# A nanobody against a Flavobacterium STAS domain protein

The nanobody covers a mostly helical surface of a STAS domain-containing protein from Flavobacterium. Two helical stretches and an adjoining loop form a hydrophobic patch, bordered by asparagines and positively charged side chains.

Target sequence: MRTRVLTLKPLVMSLKITCNSEIYEINGNMGAQNINSVVNYFHSLINTHPKRIQILFEKDQEIDRICVRALYLLYKKAVSEHVVFQIFSKSKKIEKMFKDEKINHILRKVNL

Starting nanobody: EVQLVESGGGLVQAGGSLRLSCVASGITLRGLLLAWYRQPPGNERDWVATILDDLIKYADSVKGRFTVSRDNAKNTLYLQMNSLEPEDTATYYCWDTWHRIWGQGTLVTVSS

A model of the two together, with the target as the first chain:
């Protein structure tokens, strides 16, 4: 069985997702205009039953409240499928939005 | 069987109003990440609005003119379209992101 190495560059208008060593880096602001595509992508990925999905938000990025809620739905889907789903953020704005929505318990802090 | 059925489209003069309905069967709309999209003749589908729970976001081109609402008792998603412009001419679709289901669409034609 071949180990799958993913280098992904899905084209989402105004938002770029790249995969480096099983970490999905989110570049750009996540808003309602692109959240359906993001959810569709990761929902499909969860259904392939990987051991783990890691999502990293870079510094100085923002996220709409509706998107934090949608990511929580993905997290719950991943748990139900026994997929480890980890969200990391280097952006304090994103951390604050998760806290304001009372969903910050699903964030992992990263010292990178 | 899961279905989404749009209705309420038609021909209307510029400045007029229409209310579109998206009736779901086989699934409950409450709690789902839902969206309205539209496809102008000869063009790709454009995002119109996204709703999750009580959070609703609109495309800039329709903000202030279109309103999304959901009636959970009727399992129906609505799009109220006011101050219609010829550029709003399109087939309108409701979308369920989780189940990846489109309705068949309802045509809106706005005449000058």
């Amino acid at each position: 069985m071949r180990t799958r190495v993913l280098t992904l560059k899905p084209l989402v208008m105004s938002l770029k997702i790249t995969c480096n060593s099983e970490i999905y880096e989110i570049n750009g602001n996540m808003g309602a205009q692109n959240i359906n595509s993001v959810v569709n992508y990761f929902h499909s990925l969860i259904n392939t039953h990987p051991k783990r999905i890691q999502i990293l938000f870079e510094k100085d990025q923002e996220i709409d409240r509706i998107c934090v809620r949608a990511l929580y739905l993905l997290y719950k889907k991943a748990v139900s499928e026994h997929v480890v789903f980890q969200i990391f953020s280097k952006s304090k704005k994103i951390e604050k939005m998760f806290k304001d929505e009372k969903i910050n318990h699903i964030l992992r802090k990263v010292n990178l | 069987e899961v279905q989404l059925v749009e209705s309420g489209g038609g021909l209307v003069q510029a400045g007029g109003s229409l209310r579109l309905s998206c009736v779901a069967s086989g699934i409950t709309l409450r709690g789902l990440l839902l969206a309205w999209y539209r496809q102008p003749p000869g063009n790709e589908r454009d995002w119109v609005a996204t709703i999750l729970d009580d959070l609703i976001k609109y495309a800039d081109s329709v903000k202030g003119r279109f309103t999304v609402s959901r009636d959970n008792a009727k399992n129906t998603l609505y799009l109220q379209m006011n101050s219609l412009e010829p550029e709003d001419t399109a087939t309108y679709y409701c979308w369920d992101t989780w189940h990846r289901i489109w309705g068949q669409g309802t045509l809106v034609t706005v005449s000058s």

Numbering runs sequentially along each chain, without an antibody scheme. All structures and effects on binding described here come from computation, and none has been measured.

At the start, the binder's CDR2 lies against target Ala32 and the helix running from Arg65, while CDR3 reaches from Asn36 across to Lys77. Each trial mutates the baseline, meaning the best design so far.

## CDR2 and the Arg65 helix

Trial 1 is L52F+L55P. Binder Leu52 rests against target Ile66, Arg69, Ala70 and Leu73, and Leu55 against Arg65 and Ile66. The modelled interaction gets weaker. Phe52 loses Leu73 and Pro55 only grazes Arg65, although the backbone of binder Trp98 gains a hydrogen bond to target His43. Poorer coverage of the helix is the likely cause, and either mutation could be responsible.

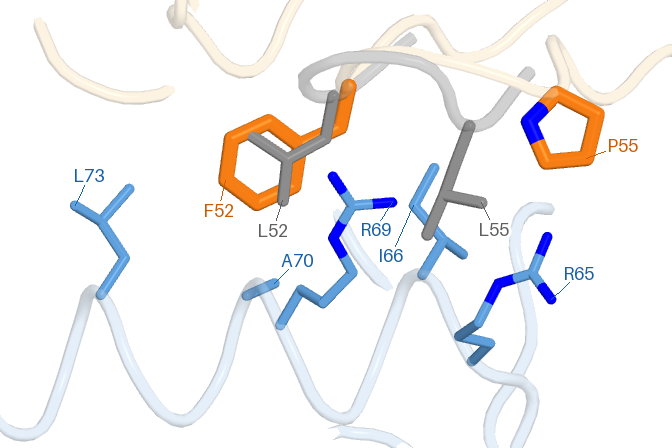
L52F+L55P beside target Arg65, Ile66, Arg69, Ala70 and Leu73, with old side chains gray, new ones orange and target residues blue. Only one of the repeated predictions is pictured each time, with dashes for its possible hydrogen bonds; some don't hold up in repeat predictions, and the text doesn't count them.

Trial 2, L29I+K57E, changes binder Leu29, which has no stable target contact, and Lys57, which lies against target Ala32. The predicted interaction is much weaker. Ile29 remains unengaged, and Glu57 touches Ala32 and Ile66. These contacts do not explain the loss, though a carboxylate near target Asp64 may be repelled.

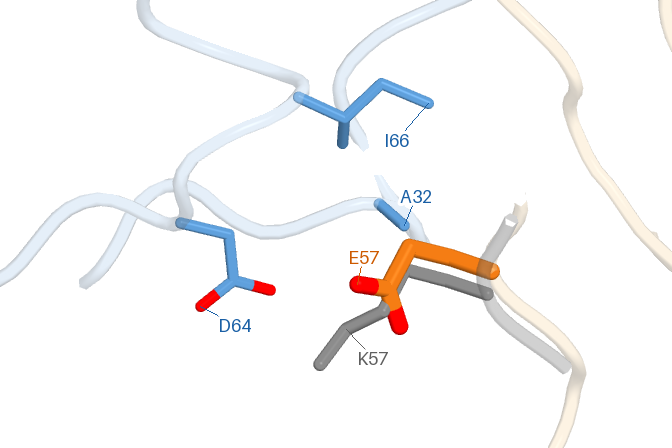
K57E with target Ala32, Asp64 and Ile66.

In trial 3, L55G removes the binder side chain covering target Arg65 and Ile66. This weakens the modelled interaction. Gly55 only brushes the pair, while binder Arg100 settles against target Asn40. Glycine probably gives up useful nonpolar contact and may loosen the loop.

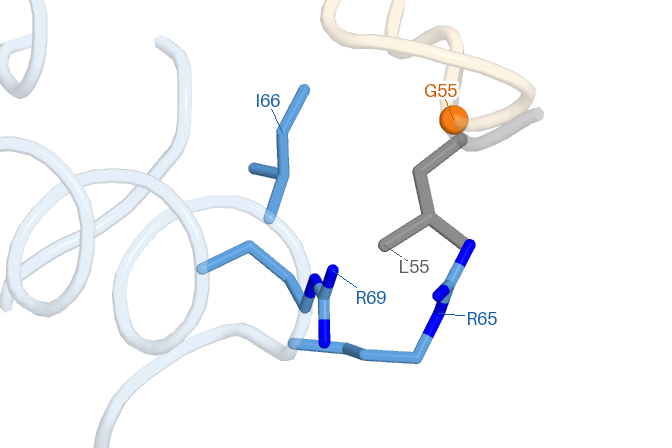
L55G with target Arg65, Ile66 and Arg69.

Trial 4, L55F, puts an aromatic ring in place of the same leucine over target Arg65 and Ile66. The computed interaction becomes far weaker. Phe55 keeps both partners and adds Arg69, and binder Thr97 and Arg100 gain packing against target Asn40. More contact evidently need not mean a better fit, and a rigid ring may suit this site poorly.

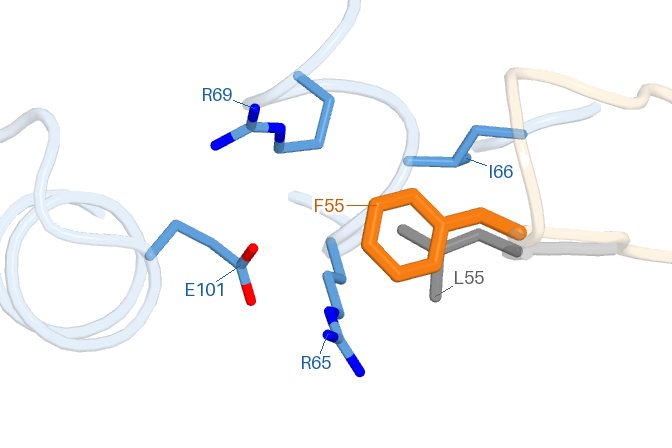
L55F with target Arg65, Ile66, Arg69 and Glu101.

## The hydrophobic patch and its borders

Trial 5 is L33S+L52G. Binder Leu33 touches target Val39, and Leu52 spans Ile66, Arg69, Ala70 and Leu73. The modelled interaction weakens sharply. The nanobody can no longer be placed reliably, so its new contacts are unknown. Removing both leucines plausibly strips away the hydrophobic centre of the interface.

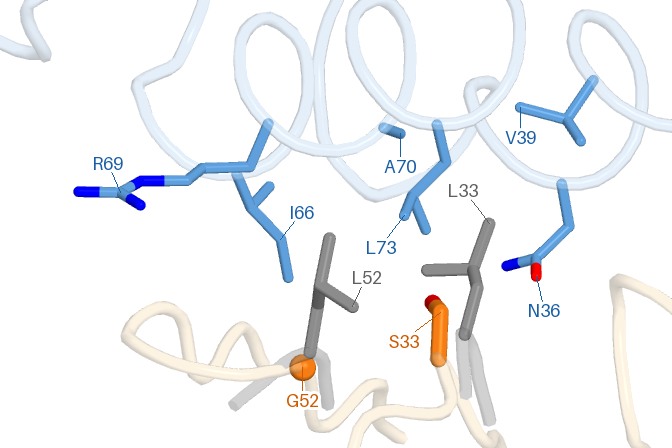
L33S+L52G laid onto the baseline pose, with target Val39, Ile66, Arg69, Ala70 and Leu73.

Trial 6, I51L+L55Y, alters binder Ile51, which just reaches target Ile66, and Leu55, over Arg65 and Ile66. A weaker interaction is predicted. Leu51 stays marginal, while Tyr55 keeps the old contacts and hydrogen-bonds to target Glu101. Binder Lys57 gains a salt bridge to Asp64, and Arg100 leans on Asn40. The contacts leave the loss unexplained, though a ring at 55 is again suspect.

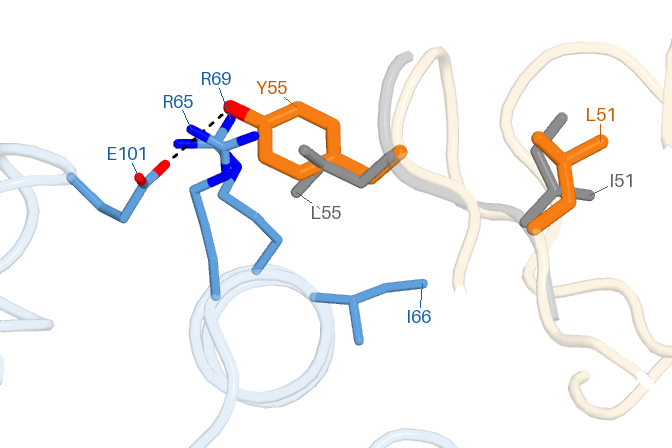
I51L+L55Y with target Arg65, Ile66, Arg69 and Glu101.

In trial 7, L55V+R100F shortens that leucine and replaces binder Arg100, which hydrogen-bonds to target Asn40. The modelled interaction comes out weaker. Val55 still meets Arg65 and Ile66, and Phe100 rests on Asn40 without the bond. Binder Asp53 and Asp54 form salt bridges to target Arg69, and Asp54 also to Arg65. The lost bond or the shorter side chain may outweigh these gains.

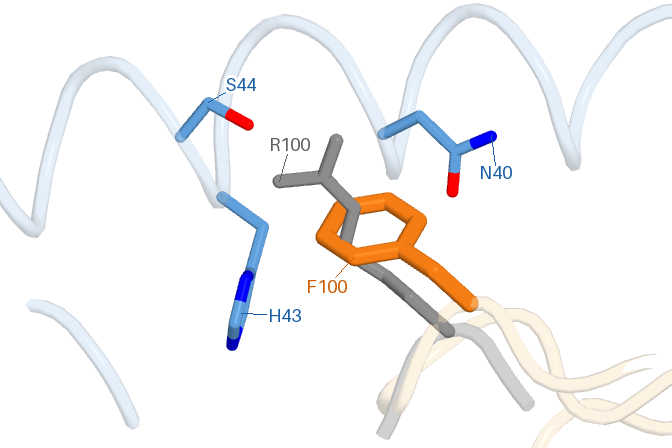
R100F with target Asn40, His43 and Ser44.

## CDR2 around Ala32 and Arg69

Trial 8 makes K57Y, still in the starting design, where binder Lys57 touches target Ala32. The modelled interaction gets stronger, and this becomes the baseline. Tyr57 lies across Ala32, Asp64 and Ile66. Target Arg69 also gains salt bridges from binder Asp53 and Asp54 and contact with Leu55. The broader side chain may help seat CDR2 against the helix.

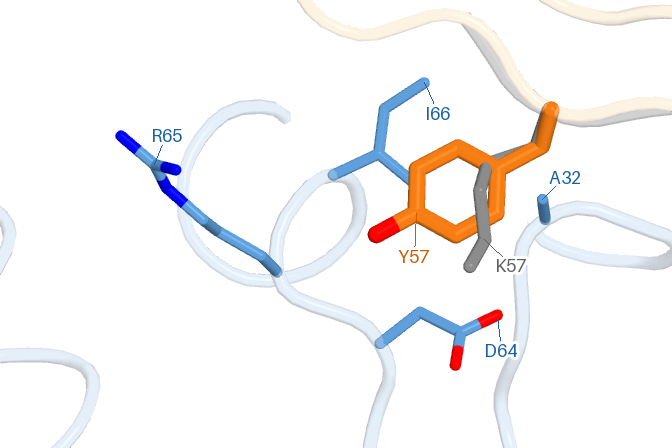
K57Y with target Ala32, Asp64, Arg65 and Ile66.

Trial 9, Y57F, takes the hydroxyl off the binder ring covering target Ala32, Asp64 and Ile66. The predicted interaction weakens. Phe57 keeps the same partners, so packing does not account for the difference. When a ring occupies this position, a polar tip may suit the surroundings of Asp64 better.

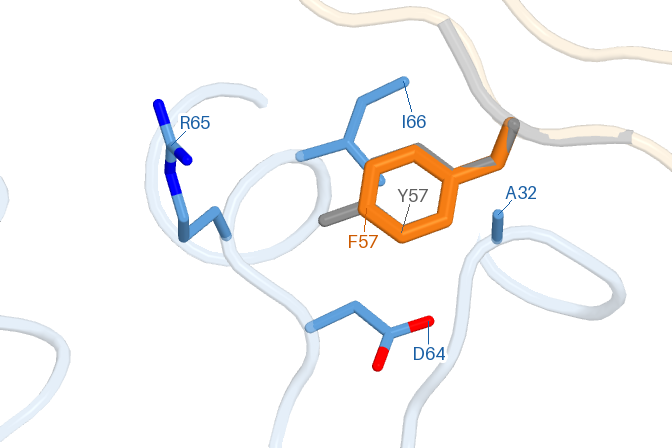
Y57F with target Ala32, Asp64, Arg65 and Ile66.

Trial 10 is L32S+D54E. Binder Leu32 makes no lasting target contact, and Asp54 forms a salt bridge with target Arg69. The computed interaction strengthens, and both mutations join Tyr57 in the baseline. Ser32 stays unengaged and Glu54 keeps the bridge, while binder Asp53 loses its own. The contacts offer no clear explanation. Glutamate's longer reach could help, as could an indirect effect of serine on CDR1.

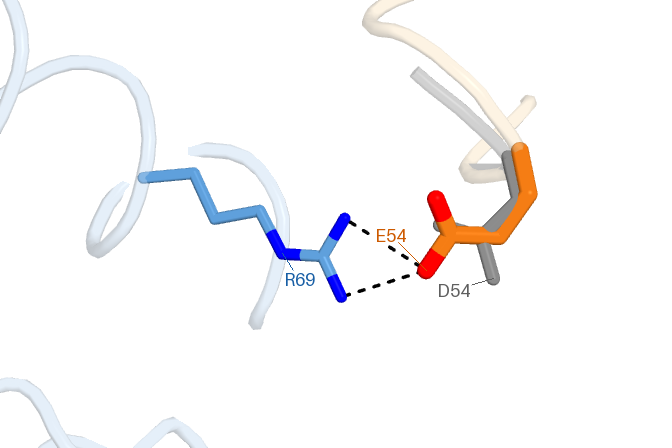
D54E with target Arg69.

Trial 11 is T50S+L55N. Binder Thr50 touches target Ala32 and Ile66 and hydrogen-bonds to Asn36 and the Ala32 backbone, while Leu55 covers Arg65, Ile66 and Arg69. The result is a weaker modelled interaction. Ser50 retains only the Asn36 bond. Asn55 hydrogen-bonds to Arg65 and still meets Ile66, but leaves Arg69. Binder Glu54 loses its salt bridge, although Leu33 picks up target Ile66. Both mutations remove nonpolar surface, which probably loosens the fit.

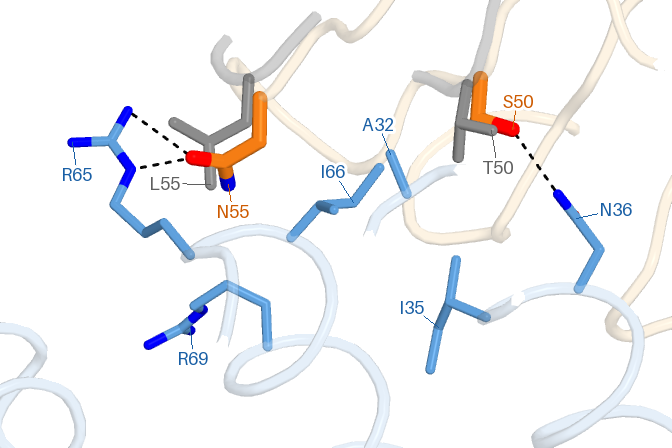
T50S+L55N with target Ala32, Asn36, Arg65, Ile66 and Arg69.

## The Asn36 helix

Trial 12 is T97L+R100Y. Binder Thr97 hydrogen-bonds to target Asn36 and also touches Val39 and Asn40, and in this baseline Arg100 bonds to Ser44. The modelled interaction gets much weaker. Leu97 touches only Val39, and Tyr100 lies against His43. Losing both hydrogen bonds is a likely reason, since this polar edge offers partners that nonpolar contact cannot satisfy.

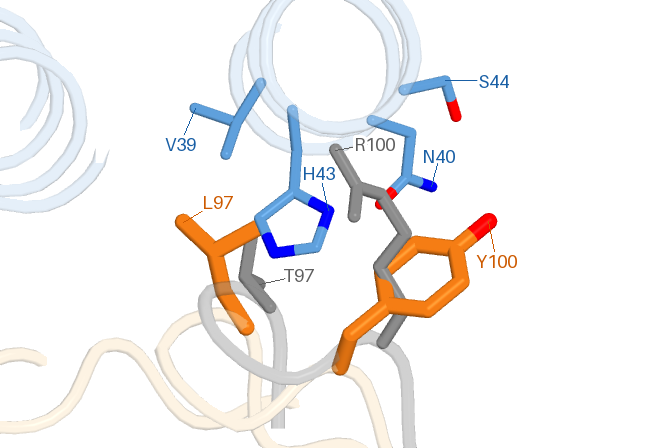
T97L+R100Y with target Val39, Asn40, His43 and Ser44, the old binder laid onto the new pose.

In trial 13, L33R replaces the binder leucine resting on target Val39. The predicted interaction is far weaker, and no dependable binding arrangement emerges. A long, charged side chain is probably hard to bury against this hydrophobic spot. That fits the earlier loss when polar serine accompanied L52G.

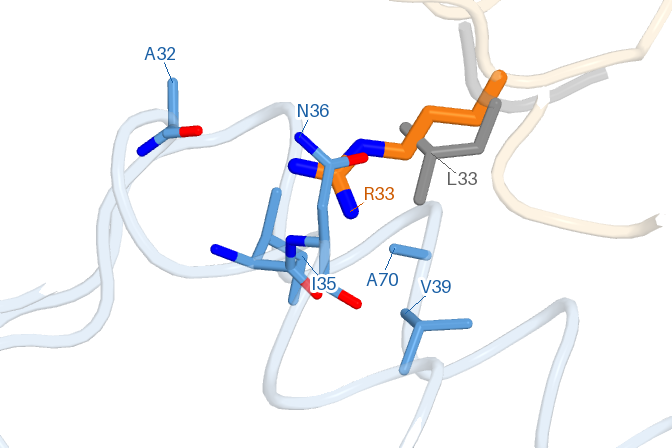
L33R laid onto the baseline pose, with target Ala32, Ile35, Asn36, Val39 and Ala70.

Trial 14, A35L+L52F, enlarges binder Ala35, which skims target Asn36, and Leu52, here against Ile66, Arg69 and Leu73. The computed interaction weakens. Leu35 reaches Asn36, and Phe52 keeps its partners and adds a backbone hydrogen bond to Arg69. Target Asn36 trades its bond with binder Thr50 for one with Trp95, and binder Leu33 moves from Val39 to Ile66. The added bulk may displace neighbours that were already well placed.

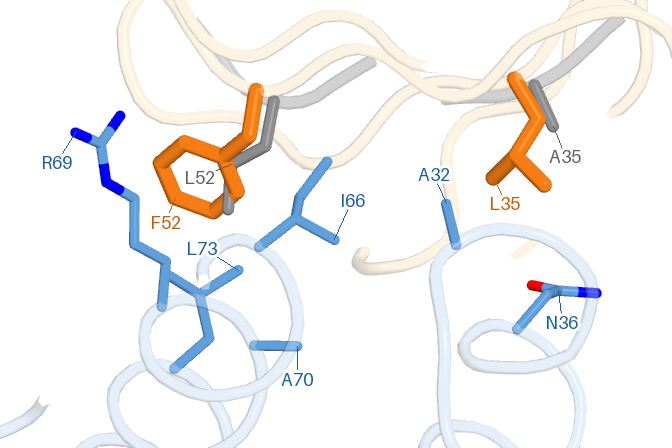
A35L+L52F with target Asn36, Ile66, Arg69 and Leu73.

## CDR2 and CDR3 across both helices

Trial 15, Y57V+W95L, exchanges two binder aromatics for aliphatic residues. Tyr57 covers target Ala32, Asp64 and Ile66 and here bonds to the Arg65 backbone, while Trp95 lies against Asn36. The modelled interaction gets stronger, and both mutations enter the baseline. Val57 keeps Ala32 and Ile66, Leu95 keeps Asn36, and the nanobody shifts on the target. Smaller side chains may let it settle more comfortably, but neither mutation can be credited alone.

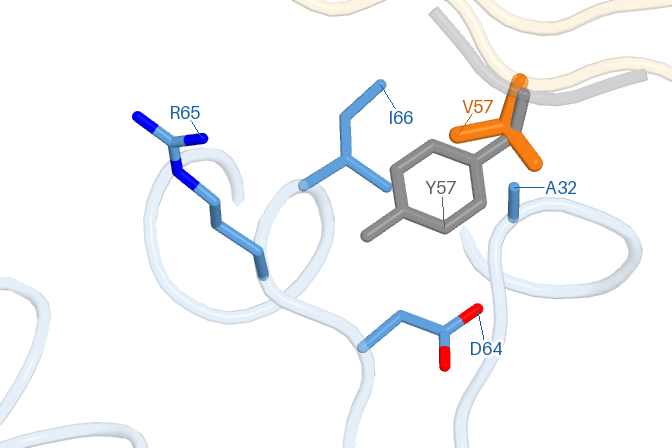
Y57V with target Ala32, Asp64, Arg65 and Ile66.

Trial 16 is L55M+R100I. Binder Leu55 covers target Arg65, Ile66 and Arg69, and Arg100 again hydrogen-bonds to Asn40. The pair weakens the predicted interaction. Met55 keeps the same neighbours, but Ile100 makes only glancing contact with Asn40, His43 and Ser44, and binder Glu54 loses its bridge to Arg69. The missing polar links are a plausible cause.

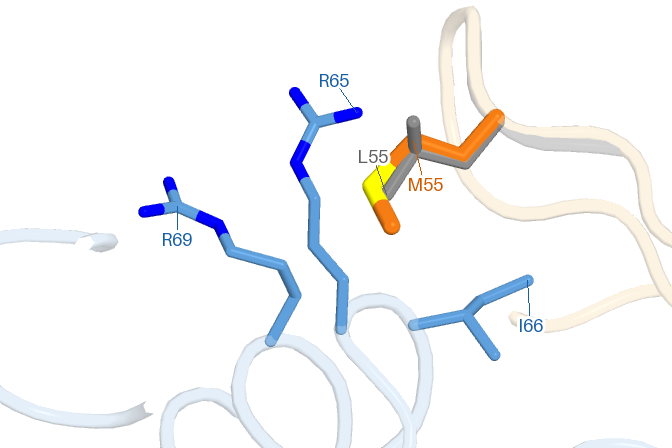
L55M with target Arg65, Ile66 and Arg69.

Trial 17, L55Y+T97H, changes the same leucine over target Arg65, Ile66 and Arg69, along with binder Thr97, which bonds to Asn36 and touches Val39. The modelled interaction becomes much weaker. Tyr55 adds a hydrogen bond to target Glu101, while His97 bonds to Asn40 instead of Asn36 and leaves Val39. Binder Tyr37 and Arg100 gain bonds to Asn36 and Ser44 respectively, but Thr50 loses Ala32 and Leu33 loses Asn36. The larger side chains probably disturb the close fit at the centre.

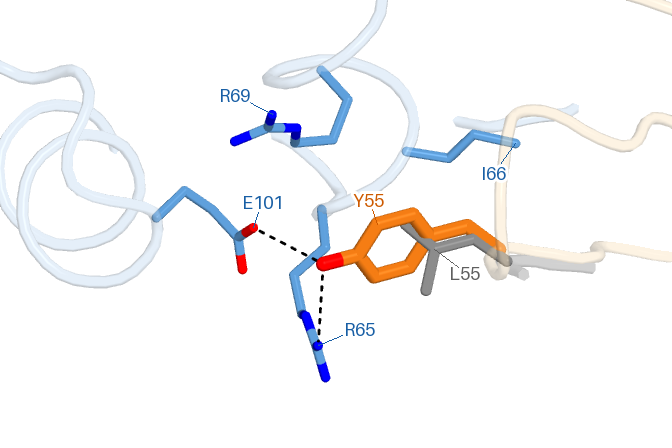
L55Y with target Arg65, Ile66, Arg69 and Glu101.

## The whole interface

The best design is the baseline from trial 15, which carries L32S+D54E+K57V+W95L relative to the start. Its modelled interaction is far stronger than the starting design's, and its interface is predicted with confidence.

Final nanobody: EVQLVESGGGLVQAGGSLRLSCVASGITLRGSLLAWYRQPPGNERDWVATILDELIVYADSVKGRFTVSRDNAKNTLYLQMNSLEPEDTATYYCLDTWHRIWGQGTLVTVSS

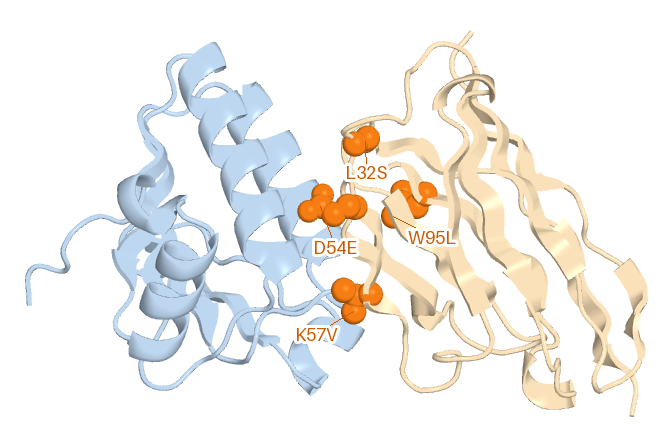
The final complex, with the target pale blue, the binder pale orange and side chains that differ from the start as orange spheres.

The predictions favor medium-sized aliphatic side chains over the hydrophobic patch: binder Leu33 on target Val39, and Leu52 and Leu55 along the helix from Arg65 to Leu73. Binder Trp47 covers Ala32 and Gln33, and Trp98 spans both helices, though neither is tested by mutation.

At the polar borders, they favor compact threonines at binder positions 50 and 97 that bond to target Asn36, an arginine at 100 that reaches Asn40, and an acidic residue at 54 facing Arg69. Position 57 does well covering Ala32 and Ile66, either as tyrosine or, better, as valine paired with Leu95.

The predictions disfavor arginine at 33 and glycine or phenylalanine at 55. Paired mutations also argue, less directly, against replacing Leu52, enlarging Thr97, placing glutamate at 57 or making position 100 hydrophobic. Throughout, preserving the central fit appears to count for more than adding contacts at the rim.